PilH is a bacterial response regulator of the two-component system that controls twitching motility. The site addressed here by a nanobody (VHH) comprises a β-strand, its flanking helices and the adjoining loops.

Target sequence: MAKVLVVDDSPTELHVLTQYLHSAGHQTLTASDGQEGLETAKSEKPDLILMDVVMPGLNGFQATRKISRDPETRHIPVVMITTKDQETDREWGLRQGARAYLVKPVTEDQLLGVVAEVLG

Starting nanobody: QVQLVESGGGLVQPGGSLRLSCAASGFTFSKYAMNWVRQPPGKGLEWVSAINSDGSSAYYADSVEGRFTIIRDNDKKMVYLQMTSLKTEDTAVYYCARVERSGNYTFFYPKTPEGQGTQVTVSS

The predicted pose of the binder on its target:
């Protein structure tokens, strides 16, 4: 069991991802944009962050960079979940501090497997 | 069983150079992209550099770009990290790690490195 912050500007995606995580007994927090995600990570100290990339304002790459550079949050692993599927997107995610990169669409088993491996 | 054995660390003064080595066994080395990660004293893992499976592309964290060079030798199953212009903030235990990729996901490096690591200490 872990506390997982899910950051995504799609209410449908937040609902789907949250339900997958609850089925495995995880607690969830949600944020609807990158700035809210950053603030929630600082205040709630989740064990893992699932970060969408394509969001208005502070996007997932930018949010991940801020998380990884902040002493209060840089210990929290970030898994990016996104429609961006080019090798250069994955490489950019790594450079921002992401621990793993998962391309949509994702199944429940894929999500839970990635979460288990990262929390390991 | 997968084994990654790091070596080449030591004590060096600021501005100095070191070359780290990573010997790999127990897997098809040429199929995997490889990383260097580091753990500064009292801190978590920090990504340093990566190199793709055939060595044609290399990537670096902002803090080391221009100073470190990652190299691989697939015949010898070795990864190297050539470090120059070393700074005190480069002090850490350094580990090599495989990039894991399956279908639509990529794990850039594991939570727990597989090897013992090699200590680099940069101190005047």

Numbering is sequential along each chain, with no antibody scheme. All structures, and each edit's effect on binding, were computed rather than measured. Each step was made from, and compared with, the parent sequence, meaning the best design up to that point.

Step 1, Phe108Asn, replaced a binder ring that lay against target Arg90, Leu94 and Ala98 through Tyr101, at a residue whose backbone hydrogen-bonded to target Arg99. The edit was predicted to impair binding severely. The variant could not be placed reliably, but a small polar amide is probably a poor substitute for so broad a nonpolar surface.

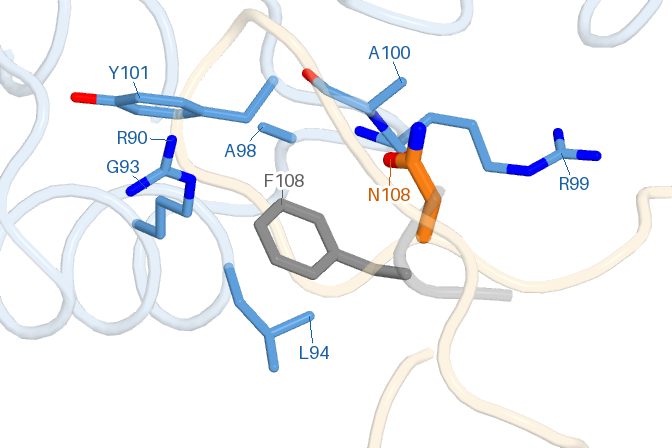
Phe108Asn overlaid on the parent's pose near target Arg90, Leu94 and Tyr101, with the old side chain gray, the new one orange and target residues blue. Throughout, dashed lines are the polar contacts of just the one model drawn; the text goes by what most predictions agree on, which may be fewer bonds.

Step 2, Asn35Met, altered a binder residue that only grazed target Leu94. Predicted affinity was much lower, and no dependable binding geometry emerged. So marginal a contact does not explain the loss, although methionine may have crowded the nanobody's own loops.

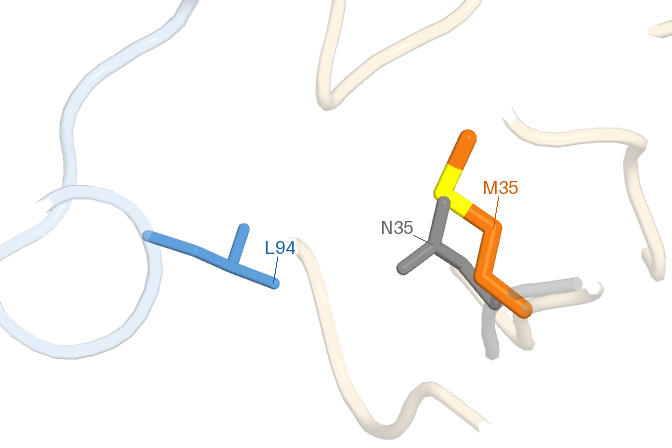
Asn35Met beside target Leu94.

In step 3, Thr106Gly removed the side chain of a binder residue hydrogen-bonded, backbone to backbone, with target Tyr101. The modelled interaction became far weaker, leaving the pose uncertain. Glycine can form the same bond, so its flexibility may have loosened the strand pairing.

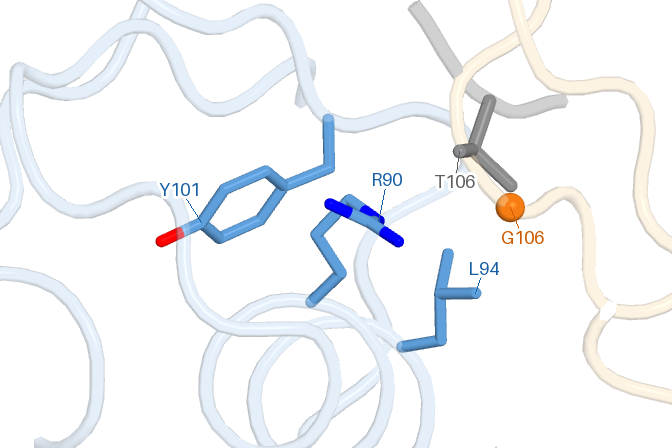
Thr106Gly with target Arg90, Leu94 and Tyr101.

Step 4, Thr106Ile, put a larger β-branched residue at the same position opposite target Tyr101. It was expected to reduce affinity, and its contacts could not be assigned. Isoleucine suits strands well, which suggests that threonine's size or hydroxyl also mattered.

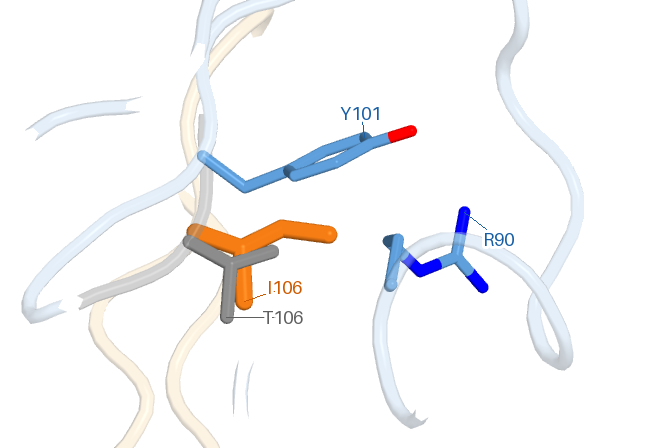
Thr106Ile with target Arg90 and Tyr101.

Step 5, Thr106Arg, gave this backbone partner of target Tyr101 a long cationic side chain. The edit was predicted to destabilize the complex greatly. Without a trustworthy pose, crowding or repulsion near target Arg90 remained only a possible cause.

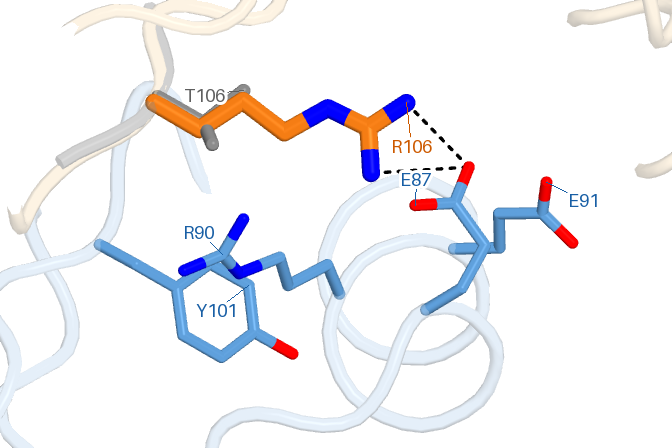
Thr106Arg among target Glu87, Arg90, Glu91 and Tyr101.

Step 6 was Asn104Ile. The binder's asparagine rested on target Val103 and hydrogen-bonded to the backbones of target Val103 and Pro105, as well as to target Gln110. Predicted affinity was lower, and the binding mode was unresolved. Isoleucine's inability to form side-chain hydrogen bonds was the likely reason.

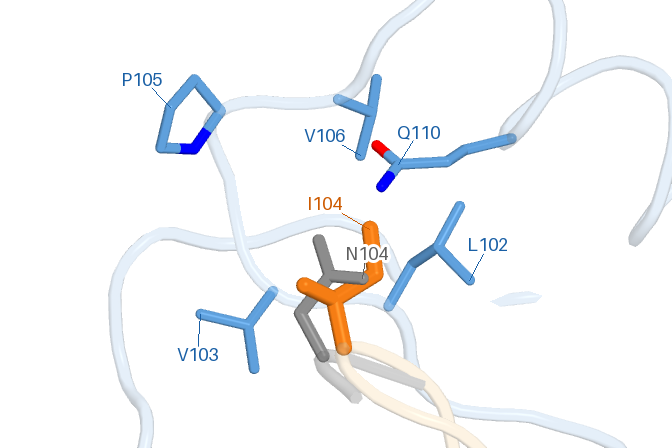
Asn104Ile near target Val103, Pro105 and Gln110.

Step 7, Glu100Arg, reversed the charge of a binder residue that had no persistent target contact. The edit was predicted to improve binding and entered the parent sequence. Arg100 formed a salt bridge with target Glu117, which also gained a hydrogen bond from binder Tyr105. A cation probably suited this acidic spot better than a second carboxylate did.

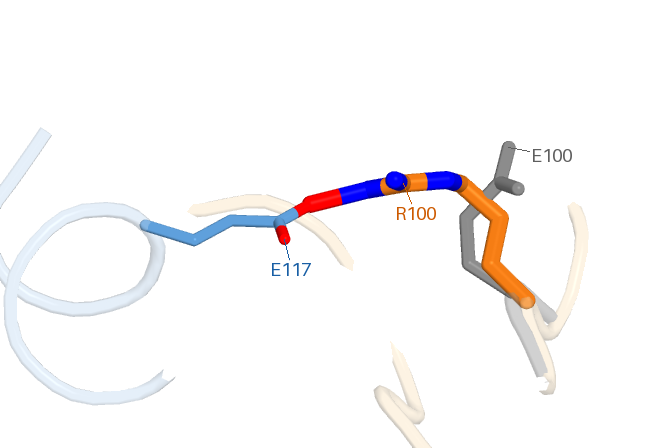
Glu100Arg with target Glu117.

In step 8, Lys111Pro replaced a binder lysine that hydrogen-bonded to the backbone of target Leu119. The modelled interaction weakened sharply, and no credible pose was obtained. Proline cannot donate that bond and may also have distorted the loop.

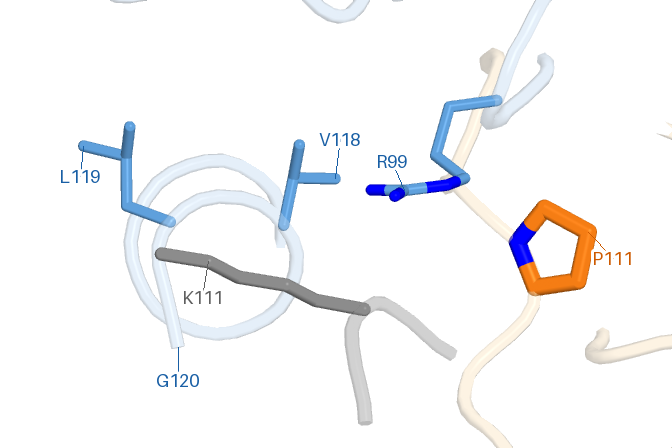
Lys111Pro overlaid on the parent's pose near target Arg99, Leu119 and Gly120.

Step 9, Phe108Thr, exchanged the binder ring lying among target Arg90, Leu94 and Ala98 through Tyr101 for a short branched side chain. A large reduction in affinity was expected. The new contacts were uncertain, but threonine presumably left much of the ring's space empty.

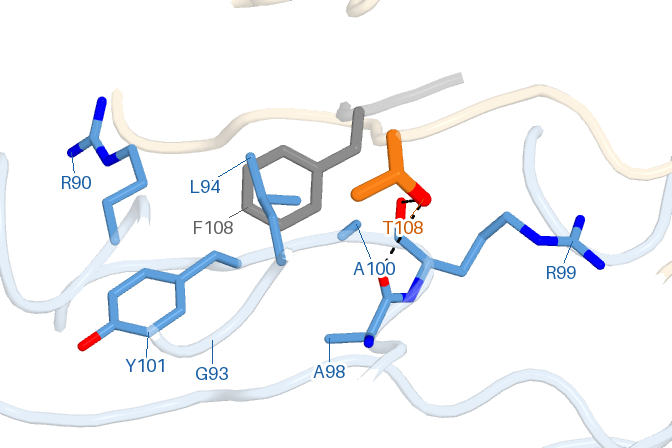
Phe108Thr with target Arg90, Leu94, Ala98 and Tyr101.

Step 10, Tyr109His, changed a binder tyrosine that then leaned against target Leu94 and Arg99. It was predicted to destabilize the complex markedly, and the variant had no well-defined placement. The smaller, more polar ring may have covered those side chains less effectively.

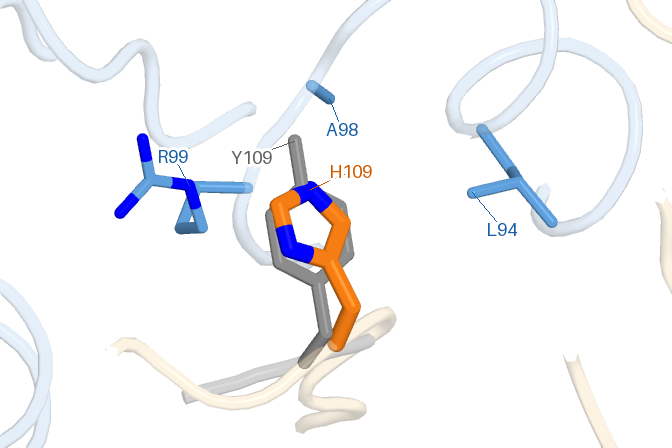
Tyr109His near target Leu94, Ala98 and Arg99.

Step 11, Phe108Ser, placed serine where the binder's phenylalanine met target Leu94, Tyr101 and their neighbours. Predicted affinity was far lower, again without a reliable pose. Asparagine, threonine and serine could all have kept the backbone bond to target Arg99, so the missing ring was the probable common cause.

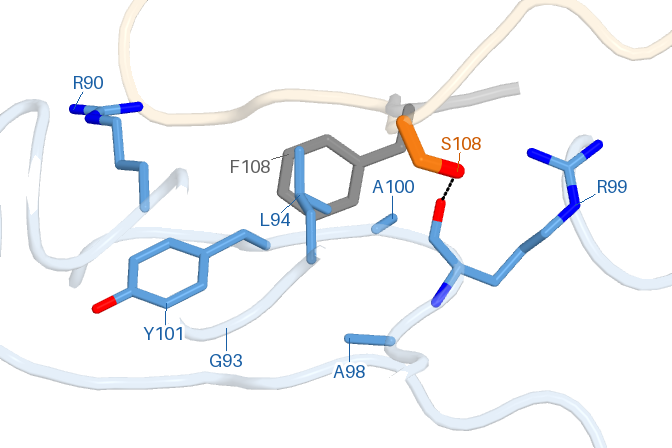
Phe108Ser with target Arg90, Leu94, Arg99 and Tyr101.

Step 12, Phe107Leu, replaced the adjacent binder ring, which touched target Glu117 and Val118. The modelled interaction became stronger, and the edit was carried forward. Leu107 retained only the contact with target Glu117, so the contacts do not account for the gain; a smaller side chain may simply have fitted more easily.

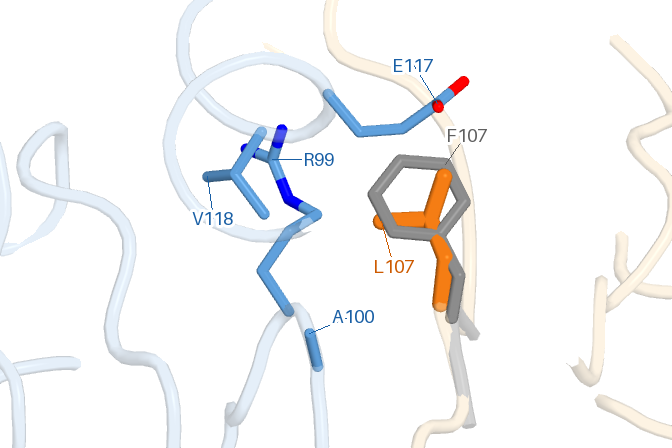
Phe107Leu near target Ala100, Glu117 and Val118.

In step 13, Tyr105Ile changed a binder residue that sat against target Val114. The edit was expected to enhance affinity and joined the parent sequence. Ile105 contacted target Leu102, Gln110 and Val114, while binder Tyr59 reached target Arg95 and binder Lys111 reached target Gly120. Binder Asp62 and Glu65 lost salt bridges to target Arg95, and binder Phe108 lost contact with target Arg90. A snugger aliphatic fit between strand and helix plausibly outweighed these losses.

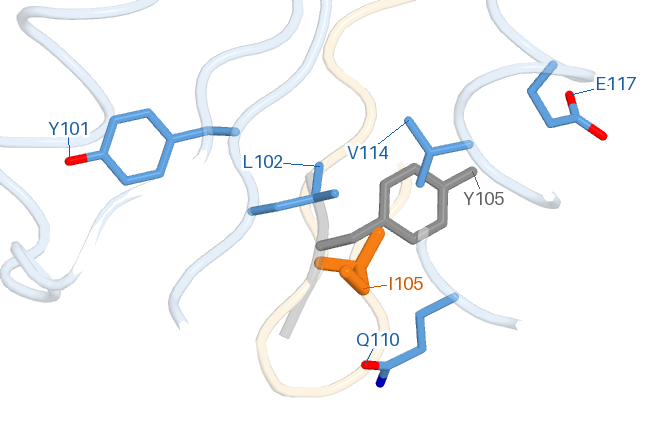
Tyr105Ile among target Leu102, Gln110 and Val114.

Step 14 applied Thr106Ile to the updated parent sequence, in which the threonine still paired with the backbone of target Tyr101. It was predicted to impair binding strongly. Ile106 kept that bond and touched target Arg90, but packing was lost between binder Arg101 and target Arg90, and between binder Lys111 and target Leu119. The added bulk may have shifted the loop.

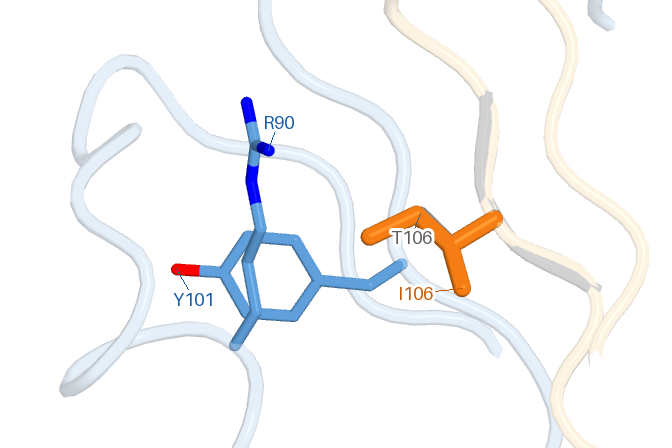
Thr106Ile beside target Arg90 and Tyr101.

Step 15, Arg101Gln, neutralized a binder arginine that formed a salt bridge with target Glu87 while lying against the like-charged target Arg90. The modelled interaction became weaker. Gln101 merely brushed target Arg90, although binder Phe108 regained contact with it. The salt bridge and packing were apparently worth more than any relief from repulsion.

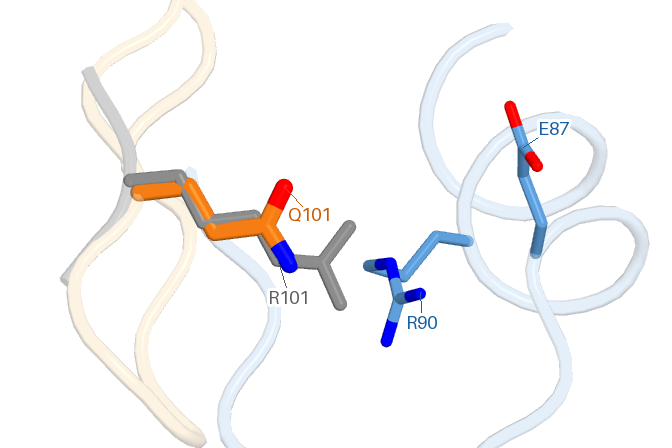
Arg101Gln with target Glu87 and Arg90.

Step 16, Tyr109Asp, introduced an acid where the binder's ring rested on target Arg99. Predicted affinity fell steeply. Asp109 lay near the like-charged target Glu117, and binder Lys111 lost its hydrogen bond to target Leu119. Repulsion probably contributed, but the histidine result suggests that losing tyrosine's packing was itself costly.

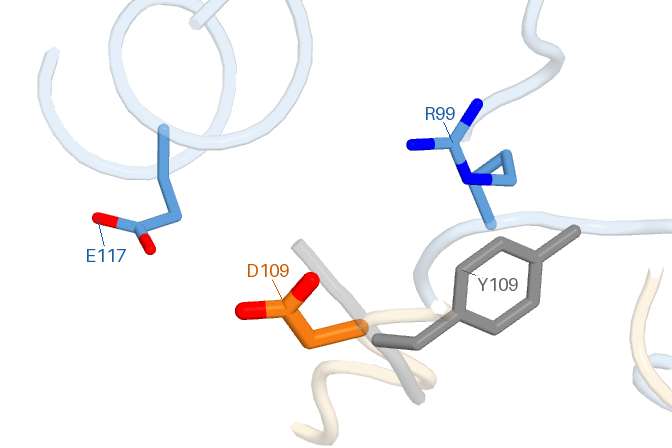
Tyr109Asp near target Arg99 and Glu117.

Step 17, Tyr59Trp, enlarged a binder ring that contacted target Glu91 and Arg95 and hydrogen-bonded to the former. Predicted affinity was essentially unchanged, and the parent sequence was retained. Trp59 kept both packing contacts without the hydrogen bond, which either contributed little or was offset by the larger ring.

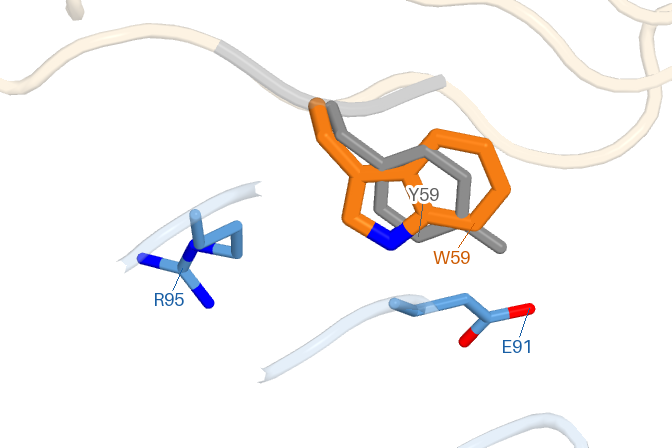
Tyr59Trp with target Glu91 and Arg95.

The best design overall carried Glu100Arg/Tyr105Ile/Phe107Leu. It was predicted to bind far more strongly than the starting nanobody, and its interface was modelled with confidence.

Final nanobody: QVQLVESGGGLVQPGGSLRLSCAASGFTFSKYAMNWVRQPPGKGLEWVSAINSDGSSAYYADSVEGRFTIIRDNDKKMVYLQMTSLKTEDTAVYYCARVRRSGNITLFYPKTPEGQGTQVTVSS

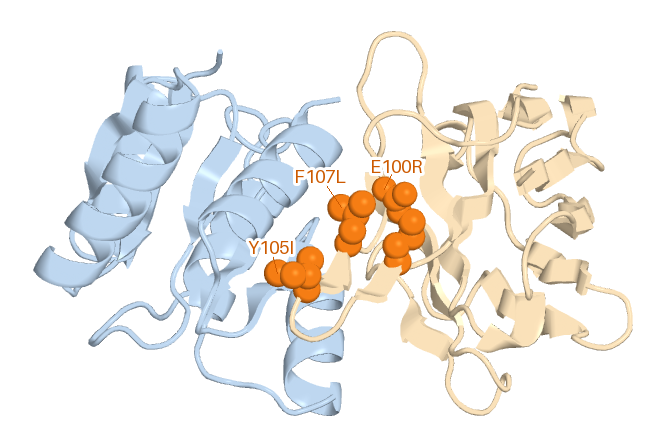
The whole final complex, with the target pale blue, the binder pale orange and side chains that differ from the start as orange spheres.

The predictions favored a binder loop that paired its backbone with target Val103, Tyr101 and Arg99 through Asn104, Thr106 and Phe108, respectively. The preferred side chains there were a hydrogen-bonding amide, a small β-branched alcohol and a large nonpolar ring. Aliphatic residues were favored over the original aromatics at binder positions 105 and 107, whereas position 109 did best with tyrosine against target Arg99, and position 59 accepted tyrosine or tryptophan.

Around this core, the models favored binder Arg100 facing target Glu117, binder Arg101 facing target Glu87, and binder Lys111 reaching the backbone of target Leu119. Binder Trp47 (against target Leu94 and Arg95) and Asp62 (paired with target Arg65 and Arg69) also formed part of the interface but were not varied. The changes to avoid in the binder, by prediction, were small polar residues at 108, glycine or added bulk at 106, isoleucine at 104, histidine or aspartate at 109, glutamine at 101, proline at 111 and methionine at 35.